# Reading an antibody interface with a ParE-like toxin domain

The starting design is an antibody Fv whose VH and VL loops sit against a mostly helical face of a ParE-like toxin domain-containing protein from Poribacteria bacterium. All structures and binding outcomes here are computed, and none is measured.

Starting design: VH: EVQLVQSGAEVKKPGESLKISCKGSGYTSTYYAIAWVRQMPGKGLEWMGMIFPKKLRTRYSPSFQGQVTISADKSITTAYLQWSSLKASDTAMYYCARVNYDWWQLFHYWGQGTLVTVSS VL: DIVMTQTPLSSPVTLGQPASISCRSSQSLSDDDIITLLSWLQQRPGQPPRLLIYKASDRASGVPDRFSGSGAGTDFTLKISRVEAEDVGVYYCMQHDIFLRTFGGGTKVEIK

Target: MEHIPDEDFWEFAEKLPRKIQKRIPQKFELLRRHPRHPSLNFKKVGPRLWSIRITKGYRALALEKDDTFVWNWVGKHDEYMRRIP

Numbering runs sequentially along each chain, and binder residues carry the label VH or VL.

VH F52 lies against target E7 and W10, while VH K55, R57 and R59 form salt bridges with the acidic patch of target D8, E11 and E14. VH W103 nestles among largely nonpolar target residues, including P5, F9, F28 and W71. VL I98 and F99 both meet target W10, and VL I34 and I35 lie along the helix bearing target Q26 and E29. Each variant is made from the working design, meaning the best so far, and compared with it.

## 1. VH W103Y

Q: Does VH W103Y reduce the binder's predicted affinity for the target?

A: No, it leaves it about as is. Tryptophan fills the nonpolar patch and hydrogen-bonds to the backbone of target H3, whereas tyrosine only grazes target R32. The contacts do not explain why so large a shift costs so little. The starting design stays.

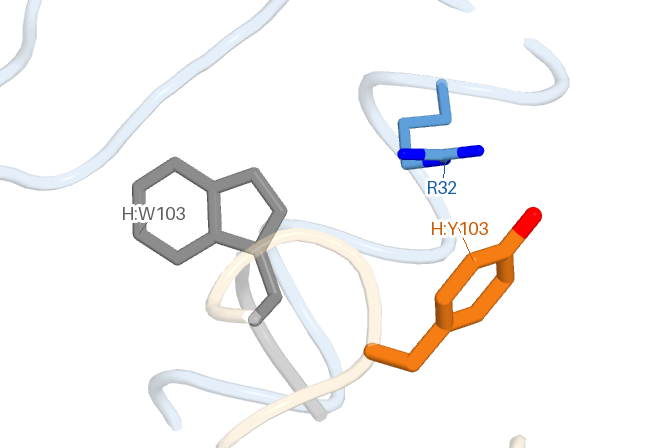
VH W103Y near target R32, with the old binder laid onto the new pose, the old side chain gray, the new one orange and the target blue. In every panel, a dashed line is a polar contact in that particular model; only those that persist from model to model count as bonds in the text.

## 2. VL I98P

Q: What is the expected binding outcome of VL I98P?

A: Likely much improved, and the replacement is carried forward. Proline keeps isoleucine's contacts with target W10 and P25 but gives up Q21 and I24. Elsewhere, VH W103 gains target I4 and VH Q105 gains W10, while VH Y101 leaves target E7 and W10. Proline restricts the backbone, so it may hold the loop in a shape that seats the Fv better.

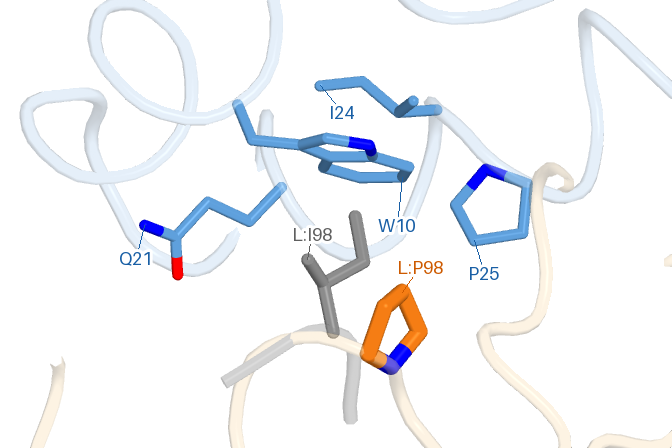
VL I98P with target W10, Q21, I24 and P25.

## 3. VH L56F + VL I35T + VL F99L

Q: Could VH L56F + VL I35T + VL F99L cost the binder some of its grip?

A: Yes, the modelled grip loosens greatly. VL F99 spans target W10, A13, E14 and Q21, but leucine keeps only E14. VL T35 merely brushes target Q26 and E29, losing isoleucine's backbone hydrogen bond to Q26. VH position 56 hardly reaches target E7 either way. The lost aromatic ring is a plausible cause, though it is not isolated.

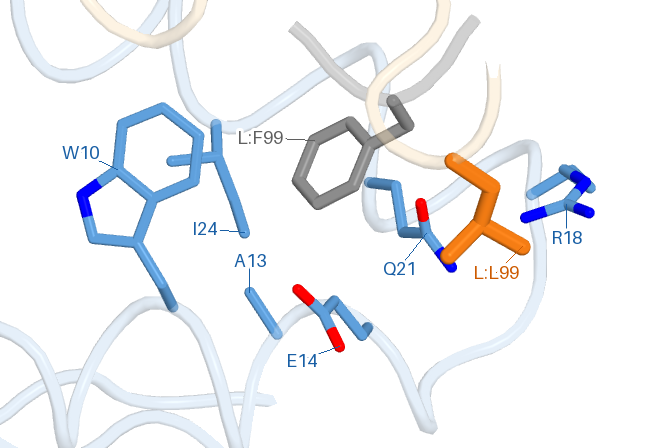
VL F99L with target W10, A13, E14, R18, Q21 and I24.

## 4. VH Y101R + VH W103F + VH W104R

Q: Up, down, or flat: predicted binding after VH Y101R + VH W103F + VH W104R?

A: Up, and all three join the working design. VH R104 trades tryptophan's packing against target P25 and E29 for a salt bridge with E29. VH F103 keeps the nonpolar contacts, though it lacks the ring NH to hydrogen-bond with target H3. VH R101 retains target I4 and releases P5. The new charge pairing may help, but the credit belongs to the set.

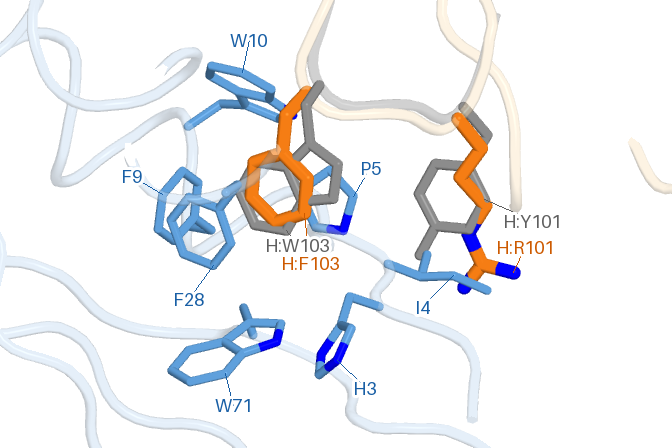
VH W103F + VH Y101R with target H3, I4, P5, F9, W10, F28 and W71.

## 5. VH F103Q

Q: What does VH F103Q do to the computed strength of the complex?

A: It weakens it. Glutamine keeps target F28 but leaves the rest of the patch, touching P25 and hydrogen-bonding to E29 and R32 instead. These polar bonds seem a poor substitute for an aromatic ring. Since tyrosine leaves the patch without penalty in variant 1, lost packing may not be the whole explanation.

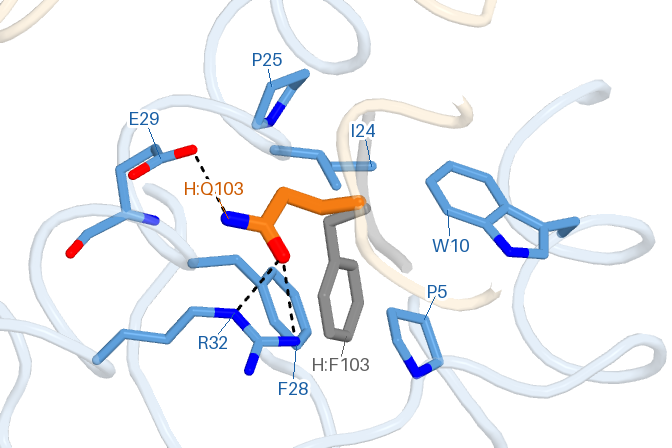
VH F103Q with target P5, W10, I24, P25, F28, E29 and R32.

## 6. VH P53Y

Q: Is the VH P53Y variant predicted to retain less affinity than the working design?

A: No, it retains about the same, and is not adopted. Both proline and tyrosine only skim target E7. VH Y31 gains target I4 and V70, while VH R57 loses its salt bridge with target E14, among other shifts that may cancel out.

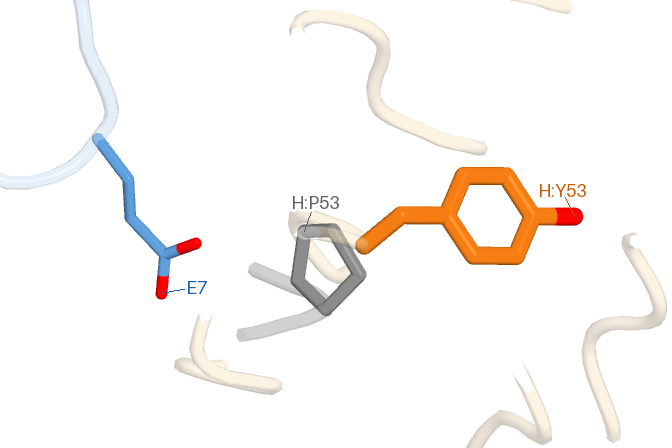
VH P53Y with target E7.

## 7. VL D33Y + VL P98F + VL F99H

Q: Does VL D33Y + VL P98F + VL F99H reduce predicted affinity?

A: Yes, it reduces it sharply. VL H99 keeps only target E14, losing W10, A13, Q21 and I24. VL F98 picks up target A13 and Q21 but drops P25, and VL Y33 adds target R23. Losing either proline's rigidity or phenylalanine's nonpolar face could be responsible.

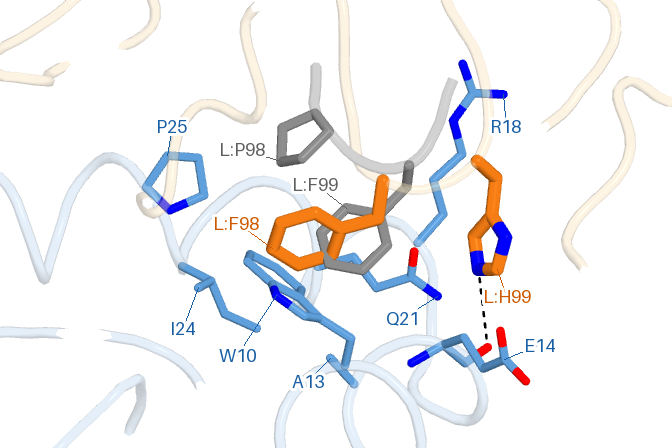
VL F99H + VL P98F with target W10, A13, E14, R18, Q21, I24 and P25.

## 8. VH F52L

Q: How is VH F52L expected to bind relative to the working design?

A: Binding is likely impaired. Leucine still meets target E7 but no longer reaches W10, and VH R59 stops resting against target E14. A flat aromatic ring probably suits the target's tryptophan better than a shorter, branched side chain does.

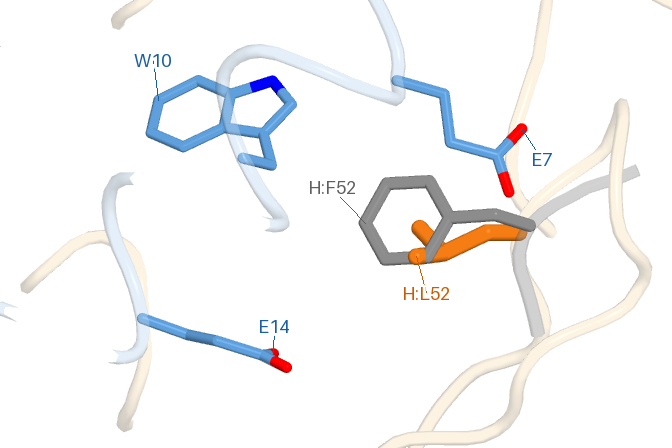
VH F52L with target E7, W10 and E14.

## 9. VH F52N

Q: Could VH F52N cost the binder some of its hold on the target?

A: Yes, the predicted hold loosens greatly. Like leucine, asparagine keeps target E7 and loses W10. In addition, VH R101 and F103 both lose target I4, and a new salt bridge from VH R57 to target E11 does not make up the difference. The larger penalty suggests that nonpolar character matters here as well as reach.

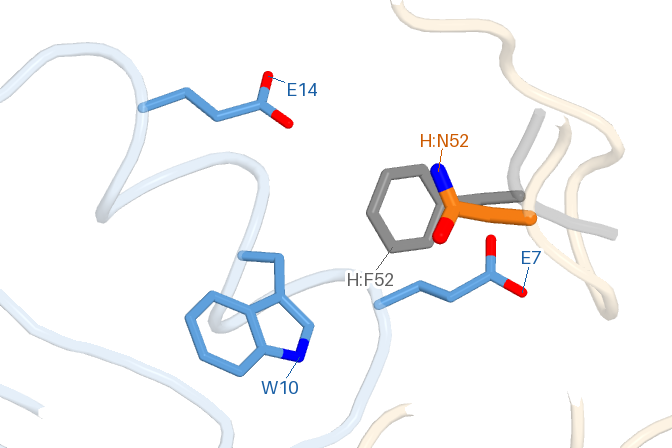
VH F52N with target E7, W10 and E14.

## 10. VL I34L

Q: Up, down, or flat: modelled binding after VL I34L?

A: Flat, so isoleucine stays. Leucine keeps target L30 but loses E29, R33 and the backbone hydrogen bond to Q26, while VL I35 gains target P25. The exact contacts of this loop appear to be negotiable.

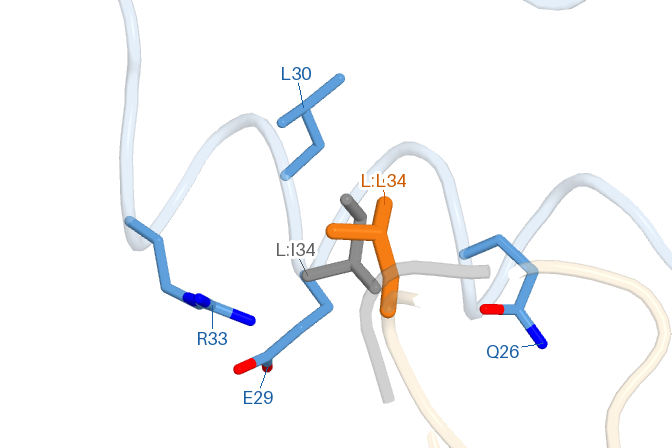
VL I34L with target Q26, E29, L30 and R33.

## 11. VH F103W + VL I35N + VL L37M

Q: What does VH F103W + VL I35N + VL L37M do to the predicted strength of the complex?

A: It weakens it. VH W103 regains the hydrogen bond to the backbone of target H3 and adds I24, but no longer lies snugly against H3 and I4. VL N35 touches target Q26 and E29 without isoleucine's backbone hydrogen bond, and VL M37 meets target P25 as leucine does. No single replacement can be blamed.

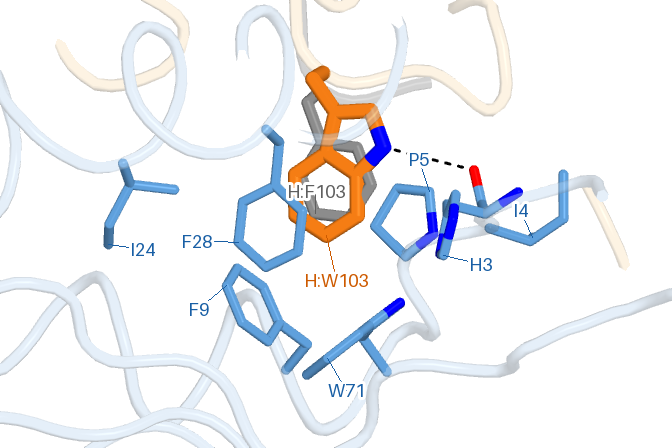
VH F103W with target H3, I4, P5, F9, I24, F28 and W71.

## 12. VL D33Q

Q: Does the VL D33Q variant retain less computed affinity than the working design?

A: No, it retains about the same, and aspartate stays. Glutamine keeps the contact with target Q26 and adds a hydrogen bond to it. Such a bond may bring little because both partners can otherwise bond with water.

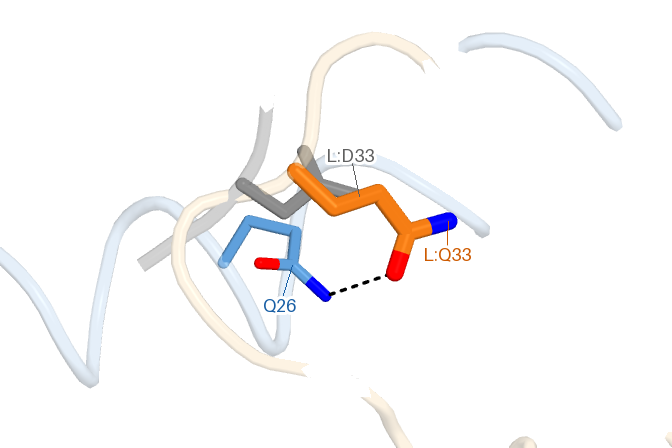
VL D33Q with target Q26.

## 13. VH R101S

Q: Does VH R101S reduce the binder's expected affinity?

A: Yes, it reduces it. Arginine lies against target I4, whereas serine scarcely reaches I4 or P5. VL I34 also loses target R33, but that happens harmlessly in variant 12. The likelier cause is the loss of arginine's long side chain or of its positive charge.

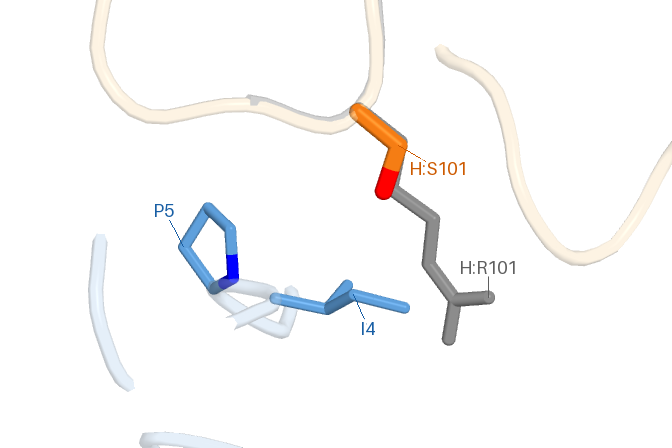
VH R101S with target I4 and P5.

## 14. VH R101F

Q: What binding outcome is expected for VH R101F?

A: Likely severely impaired. Phenylalanine leaves target I4 for D6, E7 and W10, with a backbone hydrogen bond to W10. Meanwhile VH F103 loses target I4, and VH R104 loses its salt bridge with target E29. The ring seems to gain its contacts by pulling the rest of the loop out of place.

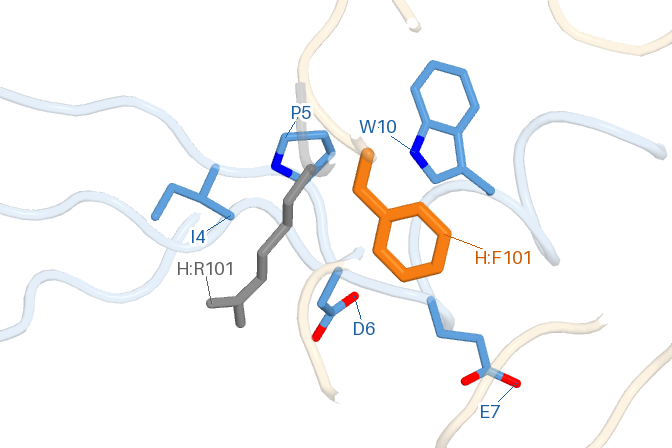
VH R101F with target I4, P5, D6, E7 and W10.

## 15. VH R101I

Q: Could VH R101I cost the binder some of its grip?

A: Yes, the computed grip loosens. Isoleucine gives up target I4 and only brushes P5 and W10. VH F103 loses target H3 and I4, and the salt bridge from VH R104 to target E29 breaks again. With small, aromatic and branched replacements all falling short, arginine's mix of reach, flexibility and charge appears to be what fits.

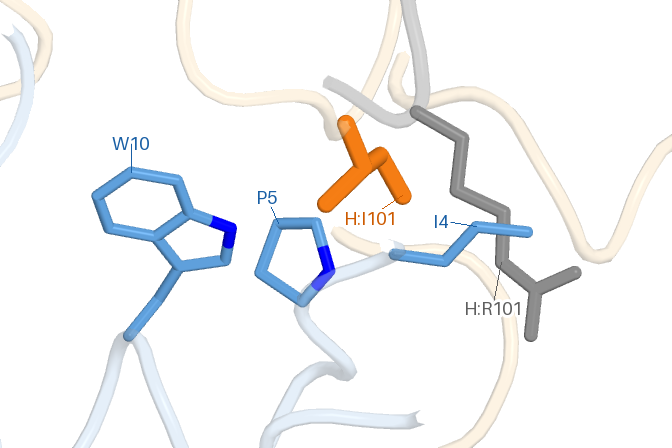
VH R101I with target I4, P5 and W10.

## 16. VL I35W

Q: Up, down, or flat: predicted binding after VL I35W?

A: Flat, and the working design is unchanged. Tryptophan rests against target Q26 and E29 without isoleucine's backbone hydrogen bond to Q26. VL D31 gains a salt bridge with target R23, while VL D33 loses target Q26 and VL I34 loses target L30. There seems to be room for bulk here, but no reward for it.

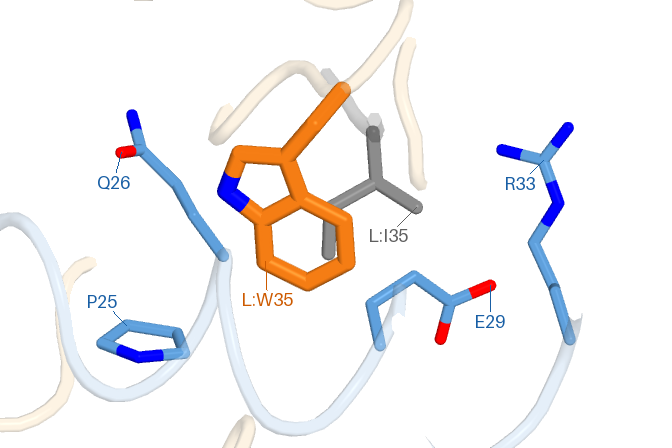
VL I35W with target P25, Q26, E29 and R33.

## 17. VL D33G

Q: What does VL D33G do to the modelled strength of the complex?

A: Nothing notable, so it is not kept. Glycine makes no lasting contact with the target, and neighbouring VL D32 takes over the contact with target Q26. Together with variant 12, this suggests that the side chain contributes little.

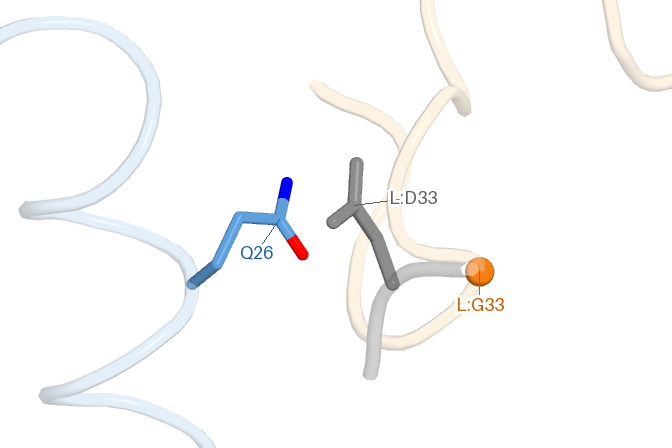
VL D33G with target Q26.

## 18. VH F52G + VL I34V + VL F99L

Q: Is the VH F52G + VL I34V + VL F99L variant predicted to retain less affinity than the working design?

A: Yes, it retains far less. VH G52 loses target W10 and hardly meets E7. VL L99 keeps target E14 and Q21 but loses W10, A13 and I24, and VL V34 touches only target Q26, without the hydrogen bond. Stripping both rings from target W10 is a plausible cause, consistent with variants 8 and 9, though the effects cannot be separated.

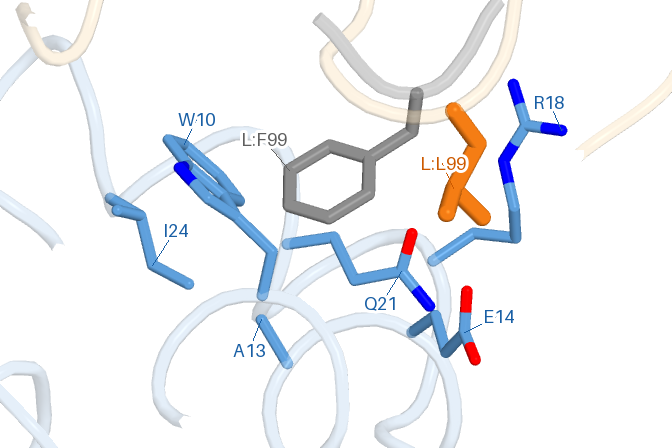
VL F99L with target W10, A13, E14, R18, Q21 and I24.

## The resulting design

The best design overall carries VL I98P + VH Y101R + VH W103F + VH W104R. It is predicted to bind far better than the start, and its interface is modelled with confidence.

Final design: VH: EVQLVQSGAEVKKPGESLKISCKGSGYTSTYYAIAWVRQMPGKGLEWMGMIFPKKLRTRYSPSFQGQVTISADKSITTAYLQWSSLKASDTAMYYCARVNRDFRQLFHYWGQGTLVTVSS VL: DIVMTQTPLSSPVTLGQPASISCRSSQSLSDDDIITLLSWLQQRPGQPPRLLIYKASDRASGVPDRFSGSGAGTDFTLKISRVEAEDVGVYYCMQHDPFLRTFGGGTKVEIK

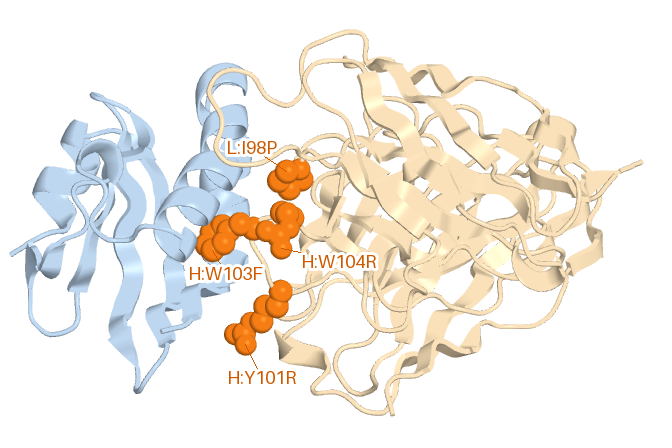
The whole final complex, with the target pale blue, the binder pale orange and the side chains that differ from the start shown as orange spheres.

## What this target wants from a binder

The predictions favor surrounding target W10 with rings: phenylalanine at VH 52, proline at VL 98 and phenylalanine at VL 99. Single replacements support the first two, while the case for VL F99 rests on combined variants. They also favor an aromatic residue at VH 103, where phenylalanine fills the patch around target P5, F9, F28 and W71, and arginine at VH 101 beside target I4.

Around this core, the favored design pairs VH K55, R57, R59 and R104 with acidic target residues, and VL D97 with target R18, although none of these is tested alone. VL positions 33 to 35 and VH 53 tolerate the single replacements tried, without gain.

The predictions argue against smaller or polar residues at VH 52 and probably VL 99, glutamine at VH 103, and serine, isoleucine or phenylalanine at VH 101. A side chain that gains contacts while displacing those of its neighbours can leave predicted binding much weaker.